The target was homoarginine-6-hydroxylase 2-ODD-C23.2 from Arabidopsis thaliana.

Target sequence: MVIYHRKVVFTYVRAKRFYHFLNIEMVTDFKSLLPVIDISPLLAKCDDFDMAEDAGVVEVVGKLDRACRDVGFFYVIGHGISDDLINKVKEMTHQFFELPYEEKLKIKITPTAGYRGYQRIGVNFTSGKQDMHEAIDCYREFKQGKHGDIGKVLEGPNQWPGNPQEYKDLMEKYIKLCTDLSRNILRGISLALGGSPYEFEGKMLRDPFWVMRIIGYPGVNQENVIGCGAHTDYGLLTLINQDDDKTALQVKNVDGDWIPAIPIPGSFICNIGDMLTILSNGVYQSTLHKVINNSPKYRVCVAFFYETNFEAEVEPLDIFKEKHPRKETSQVAKRVVYGQHLINKVLTTFANLVENS

Starting minibinder sequence: DERVKRLIEFAEELLKEAEELIKNGDLEEAIKAAEWLLLEVKYLIFLARMLMEQGDLEAARRLLQAATELINAAQEIVDAALKLNPDSEEAKRLLEEVKKLIDRLEQLLEEIKN

This is the structural model for those sequences.
Amino acid sequence: MVIYHRKVVFTYVRAKRFYHFLNIEMVTDFKSLLPVIDISPLLAKCDDFDMAEDAGVVEVVGKLDRACRDVGFFYVIGHGISDDLINKVKEMTHQFFELPYEEKLKIKITPTAGYRGYQRIGVNFTSGKQDMHEAIDCYREFKQGKHGDIGKVLEGPNQWPGNPQEYKDLMEKYIKLCTDLSRNILRGISLALGGSPYEFEGKMLRDPFWVMRIIGYPGVNQENVIGCGAHTDYGLLTLINQDDDKTALQVKNVDGDWIPAIPIPGSFICNIGDMLTILSNGVYQSTLHKVINNSPKYRVCVAFFYETNFEAEVEPLDIFKEKHPRKETSQVAKRVVYGQHLINKVLTTFANLVENS
Amino acid sequence: DERVKRLIEFAEELLKEAEELIKNGDLEEAIKAAEWLLLEVKYLIFLARMLMEQGDLEAARRLLQAATELINAAQEIVDAALKLNPDSEEAKRLLEEVKKLIDRLEQLLEEIKN
């Protein structure tokens, strides 16, 4: 009955092995570098109902599979978001963080602001060590009552800077584009895992929540200042838009070595998160990364986190359990509702922030 | 088989959700439901085409019939949205997608007859 479906799956598996063989040889030559993936062939076909058969899509899918099995980080080029927009996001963020402290505090994070807003330098800790950054926390806005009592904590609008005046409109446009880009990359990742293009757009995933952290790293005259301690991202996919002229992001590869994520102008850095690890039945592993600052220059990073639906109970997708069975019954039978986890993290982080103020 | 049955049941569930959104008059939520209906249509067409290449034409036809019901529901929502706001870029985009999917669906149903 589903023999044809299994035949299509076998075809993708064979193409995947061929690409893997070719990529292993090329990756060996550049083992200390993150993959660069031109996704324009994927984007050209991602709305077509026969996209899975396109030769250009098959090539991109192979590169995504290799990157996600190996380091879990890659550069994205050919993404269709203009250089002007990418640069304006960073330029206006620089302008805001350059304001006097009292002006930045006007949008300070509070419970009544839905835990959205500005955090001053030095109030965040990762693994017991102080993170030397300032930030604006933003979350998807939603109608009052949509996510029940648990979601009530995050109700309300984001607190956008009023200076520069255009900041809100720019960032809302940027968020829309990042959401669309992330969805389209996930169609490629779904194919890479041997599913249909739409496996990450099912009932619990098709109305994704998002988080944005707009981060400023002060310049330093010391070596090895921790801008952000080592961590994995919680969601599905992260898009990173960072300043081009300093390397501070480091990524832990499968050999346990920290490798630098050297900025490539006009690209996004893209990485997978913990929810994607679970959904893929462990085939793709989220990756430890950190920010170590050695530069006297101020550095901006705008991180967009593409998540599950707020109410999602995240577990391995059935198709990926079938295609990539685990040897032991070791799977993460966690019944964590994404929104509950997010709220718990938000409340814990804010409590610690108040304590350290 | 069991997967085809579950897909049809999910399609019926989507239709019920869309009907409730139309009844409640929330146009933006109804448009979002139309997007989800069309997304499911694309998935059903993907699987139906694969079943056709296997020669399982009856299973493919059942999936295409379910897709037809989802397209019709999505078209009703999009038509209603354009009556209320003819300048809606989202509704215009969805209307074009509906047209493309209808054409593809008719093509596949004709291939089954041959």

All structures and outcomes here were computed predictions, and none was confirmed by experiment.

The first variant carried Asp1Gly/Trp36Gln. The binder's Asp1 had no lasting contact with the target, while Trp36, on helix 2, lay against the target's Arg206 and Asp207 and hydrogen-bonded to the Arg206 backbone. The variant scored level with the starting design, which remained the incumbent. Gln36 still touched and hydrogen-bonded to Arg206, and the binder shifted, gaining contacts with the target's Phe49, Asp50 and Ala52. These may have compensated for the missing ring.

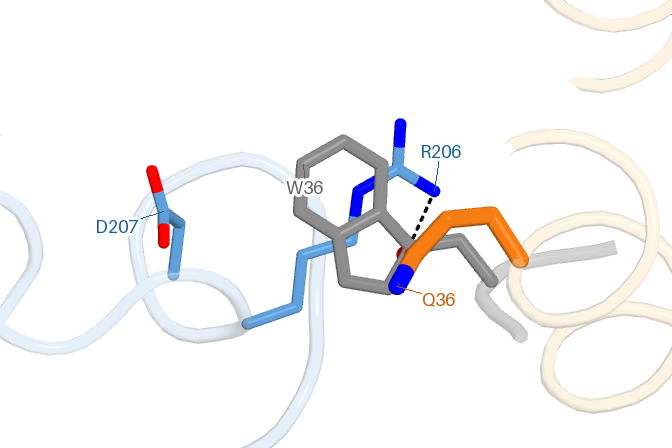
Trp36Gln beside the target's Arg206 and Asp207, with the old side chain gray, the new one orange and target residues blue. In every panel, a dashed line is a polar contact in that particular model; the text counts only contacts that most of the models share.

Next came Glu13Asp/Lys42Asn/Arg49Trp/Met50Glu/Gln54Leu. Glu13, on helix 1, formed a salt bridge with the target's Lys203. On helix 2, Lys42 rested on the target's Tyr198 and Arg49 paired with its Glu53, while Met50 and Gln54 had no regular partner. This variant came out far behind in the prediction and was dropped. It could not be placed reliably on the target, so disrupted charge pairing was only a possible cause, and no single mutation could be blamed.

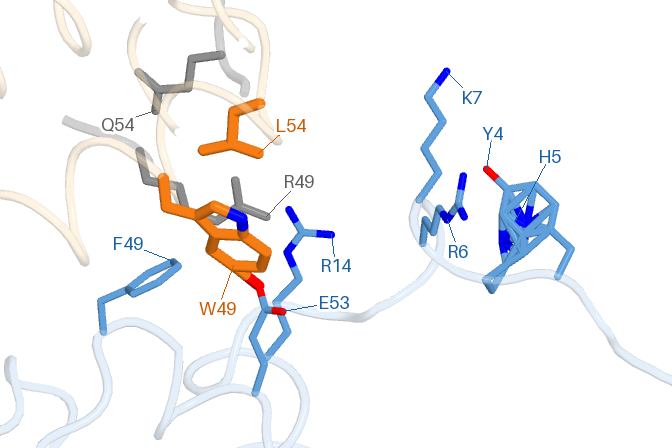
Arg49Trp and Gln54Leu, with target residues including Phe49 and Glu53.

Phe10Tyr/Glu13Leu/Ala66Leu/Ala73Leu/Ala80Leu changed two helix 1 residues that met the target's Lys203 and three helix 3 alanines outside the interface. The modelled interaction got stronger, and this variant became the incumbent. Tyr10 and Leu13 both leaned on Lys203, and Tyr10 also reached the target's Arg206 with a hydrogen bond. The added hydroxyl may have helped, or the leucines may have steadied the helical bundle, but their effects were not separated.

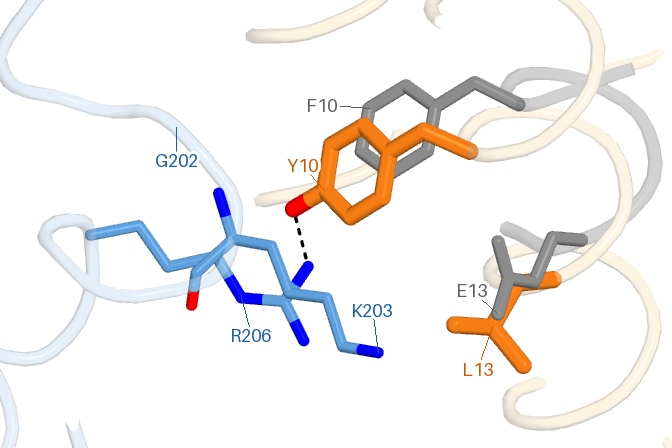
Phe10Tyr and Glu13Leu near the target's Gly202, Lys203 and Arg206.

Leu14Gln/Trp36Asp replaced a helix 1 leucine that grazed the target's Arg206 and the tryptophan covering Arg206 and Asp207. It scored far below the incumbent and was discarded. No dependable binding geometry emerged. Since glutamine had been tolerated at position 36, losing the ring seemed an incomplete explanation. A negative charge near Asp207 may have been repelled, or a polar residue at 14 may have loosened the binder's packing.

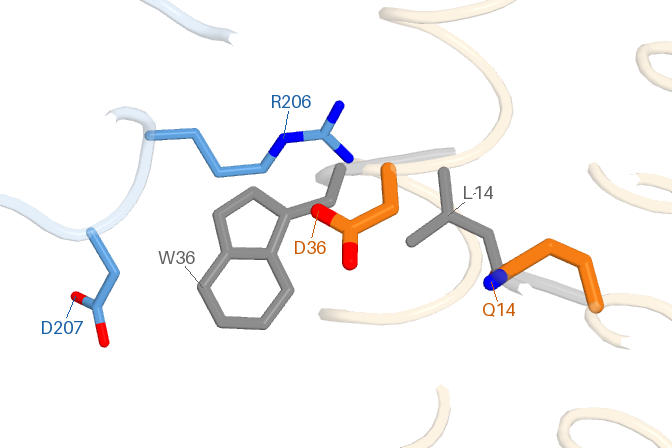
Trp36Asp and Leu14Gln with the target's Arg206 and Asp207.

In Arg3Ala/Tyr10Ala/Leu13Glu/Leu47Tyr, the outgoing Arg3 had touched the target's Ile319, Tyr10 its Lys203 and Arg206, and Leu13 its Lys203. Leu47, on helix 2, had no consistent partner. The combination came out ahead in the prediction and was carried forward. Neither alanine engaged the target, but Glu13 restored the salt bridge to Lys203, and Tyr47 settled against the target's Ser196 and Ile319 while hydrogen-bonding to Glu199. The recovered charge pair and tyrosine's longer, polar-tipped reach plausibly outweighed the losses.

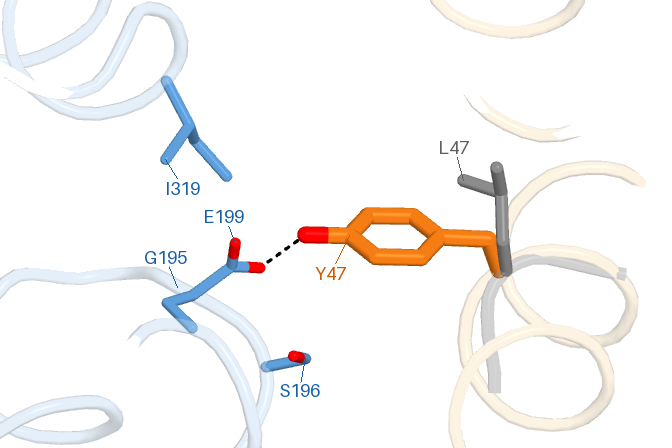
Leu47Tyr among the target's Gly195, Ser196, Glu199 and Ile319.

Ala3Arg/Ala30Leu/Leu101Ala altered two alanines that made no sustained target contact, along with a helix 4 leucine resting on the target's Phe49. The modelled interaction got much stronger, giving a new incumbent. Arg3 met the target's Ile319 and formed a salt bridge with Glu322. Ala101 still touched Phe49, now joined by the binder's Lys42 and Ile45, and the binder's Phe46 reached the target's Gly195. A smaller residue at 101 may have let Phe49 nestle against helix 2, although the gain belonged to the three mutations together.

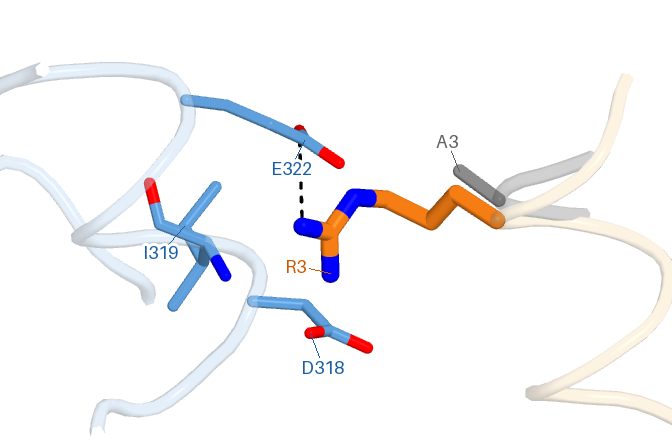
Ala3Arg beside the target's Asp318, Ile319 and Glu322.

Tyr47Glu then exchanged the ring that lay on the target's Ser196 and hydrogen-bonded to Glu199. The prediction hardly moved, and Tyr47 stayed. Glu47 put a negative charge near Glu199, and the binder's Arg3 lost its salt bridge. The contacts did not explain this tolerance, which suggested that the tyrosine was dispensable in this background.

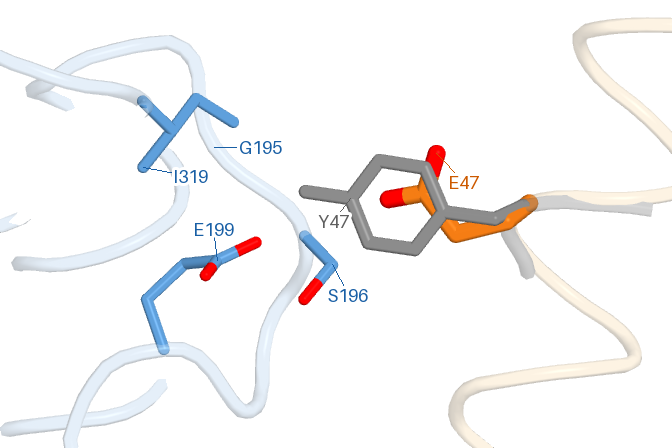
Tyr47Glu with the target's Gly195, Ser196, Glu199 and Ile319.

Lys42Trp replaced a lysine that lay against the target's Phe49 and Tyr198, close to the similarly charged Arg187. The modelled interaction got much weaker, so the incumbent stood. Trp42 touched both aromatic residues, but the binder's Ala101 lost Phe49 and its Phe46 lost Gly195, even as other contacts formed. The rigid, bulky indole probably disturbed a fit that a slender, flexible lysine allowed, outweighing any relief from charge repulsion.

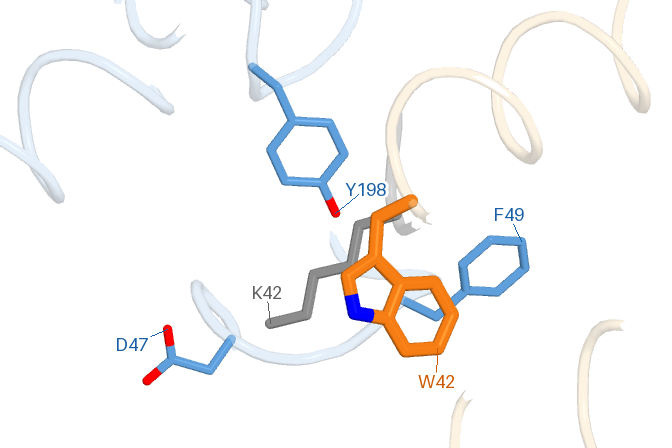
Lys42Trp among the target's Asp47, Phe49 and Tyr198.

Leu80Ala reversed an earlier mutation on helix 3, at a position away from the target. It scored on a par with the incumbent, which kept its leucine. Ala80 also stayed clear of the target, although some contacts rearranged elsewhere. A large side chain here was apparently unnecessary.

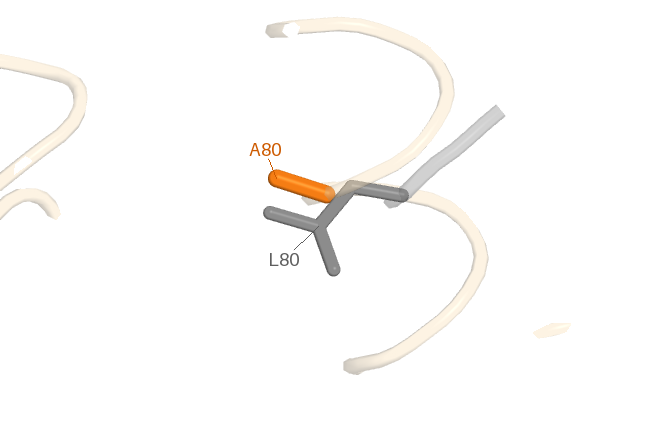
Leu80Ala, with no target residue near enough to draw.

Ala10Arg/Leu39Ile involved a helix 1 alanine with no stable partner and a helix 2 leucine seated on the target's Tyr198 and Glu201. This pair scored above the incumbent and took its place. Ile39 kept the same neighbours, while Arg10 lay over the target's Gly202 and hydrogen-bonded to the backbone of Tyr198 and Glu201. The binder's Leu14 and Glu40 also engaged the target's Arg206, though its Tyr43 lost contact with Glu199. Arginine's reach to backbone carbonyls offered a likely reason, despite the nearby positive charge of Arg206, but neither mutation was tested alone.

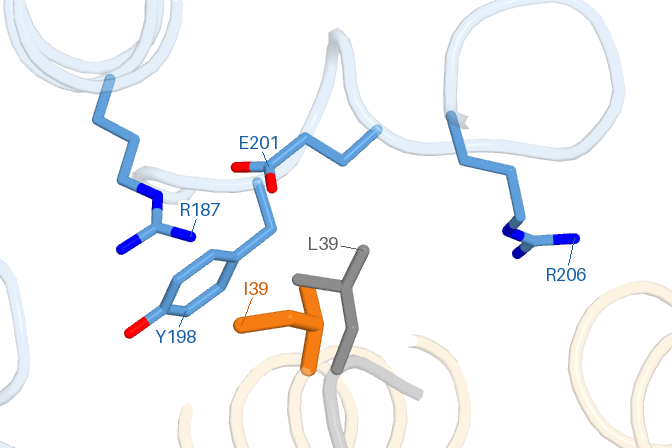
Leu39Ile near the target's Arg187, Tyr198, Glu201 and Arg206.

Lys5Glu/Leu27Tyr changed residues on helices 1 and 2 that had no persistent contact with the target. The modelled interaction was essentially unchanged, and neither mutation was kept. The new side chains stayed out of the interface too. The binder's Arg10 lost its hydrogen bonds to the target backbone, a reason for caution about crediting those bonds with the preceding gain.

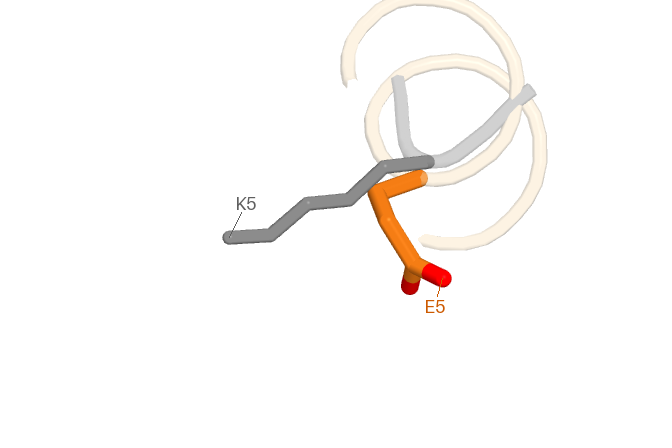
Lys5Glu, with no target residue within drawing distance.

Glu40Asp shortened the helix 2 side chain that formed a salt bridge with the target's Arg206. The result was a near tie in the prediction, leaving Glu40 in place. Asp40 only brushed the target's Glu201 and Arg206, and the binder's Glu13 lost its bridge to Lys203. A new pairing between the binder's Glu90 and the target's Lys176 may have offset these losses.

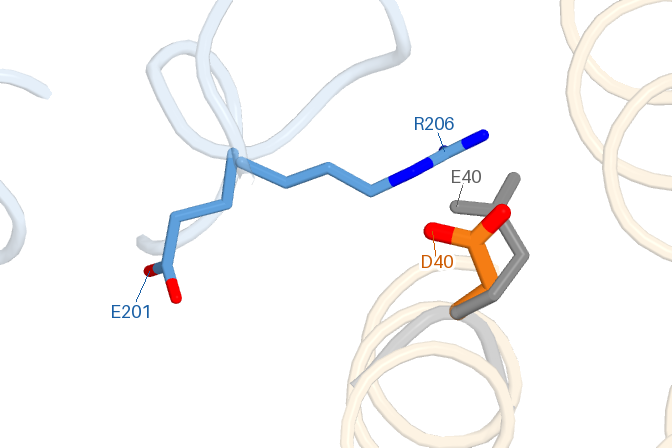
Glu40Asp beside the target's Glu201 and Arg206.

Arg3Lys kept the positive charge of a residue that paired with the target's Glu322 and sat near its Lys323. It scored about even with the incumbent and was not adopted. Lys3 scarcely reached Glu322, and again the binder's Glu13 bridge gave way while its Glu90 bridge appeared. Such salt bridges seemed individually replaceable, as is common on protein surfaces.

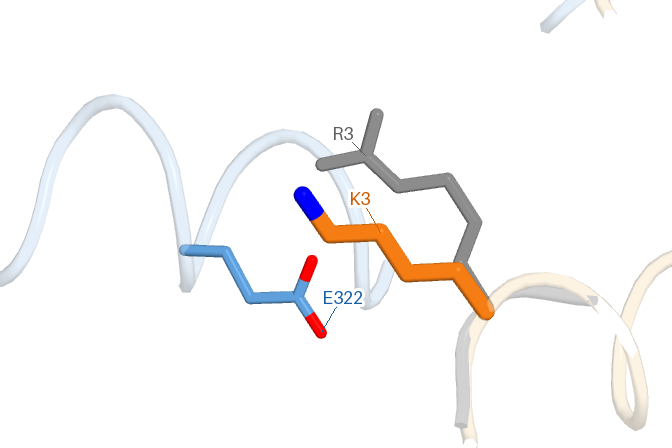
Arg3Lys with the target's Glu322.

Glu2Pro/Ile45Phe altered a helix 1 residue outside the interface and a helix 2 isoleucine lying against the target's Phe49. The variant came out neither clearly ahead nor behind in the prediction, and the incumbent remained. Phe45 still met Phe49, as now did the binder's Lys100, while Arg3 lost its salt bridge. Position 45 appeared to accept either a branched or an aromatic hydrophobic side chain.

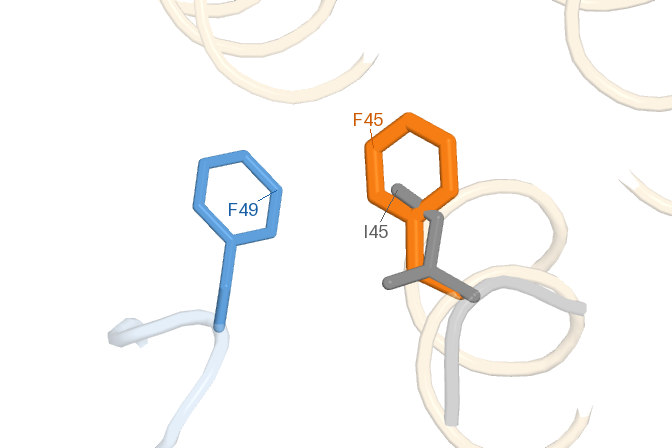
Ile45Phe beside the target's Phe49.

The best design overall was therefore the one produced by Ala10Arg/Leu39Ile. It differed from the start by Phe10Arg/Ala30Leu/Leu39Ile/Leu47Tyr/Ala66Leu/Ala73Leu/Ala80Leu/Leu101Ala, came out far ahead of it in the prediction, and had a confidently modelled interface.

Final sequence: DERVKRLIERAEELLKEAEELIKNGDLEELIKAAEWLLIEVKYLIFYARMLMEQGDLEAARRLLQLATELINLAQEIVDLALKLNPDSEEAKRLLEEVKKAIDRLEQLLEEIKN

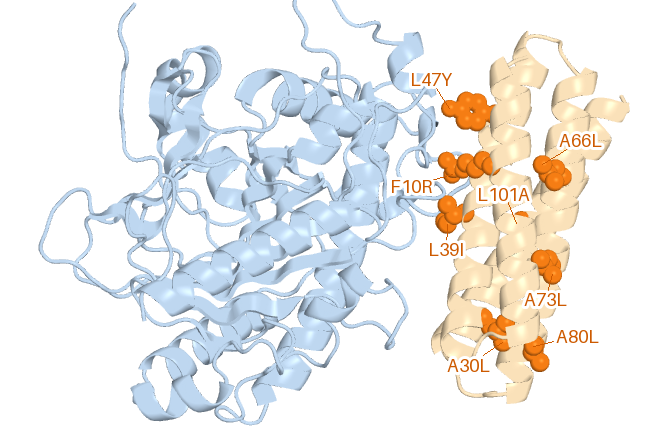
The whole final complex, with the target pale blue, the binder pale orange and side chains that differ from the start as orange spheres.

Taken together, the predictions favored a binder that laid helix 2 along the target's loop from Gly195 to Asp207 and left room for its Phe49. The binder's Ile39, Tyr43 and Phe46 supplied hydrophobic and aromatic surface over the target's Ser196 to Tyr198, although the latter two were never varied. Around Phe49, the favored binder arrangement was a flexible lysine at 42, a hydrophobic residue at 45 and a small one at 101. Alanine at 101, like arginine at 10, was supported only in combination with other mutations. Facing the target's Arg206, position 36 accepted tryptophan or glutamine, both uncharged hydrogen-bond donors.

Complementary charges surrounded this centre, with the binder's Arg3 and Arg6 facing the target's Glu322, Glu13 facing Lys203, Glu40 facing Arg206, and Arg49 and Arg104 facing Asp50. Several of these pairs could be lost at little predicted cost, as could the tyrosine at 47. What the predictions disfavored was a bulky ring at 42, an acid at 36 combined with a polar residue at 14, and a joint replacement that included the charged residues at 13, 42 and 49.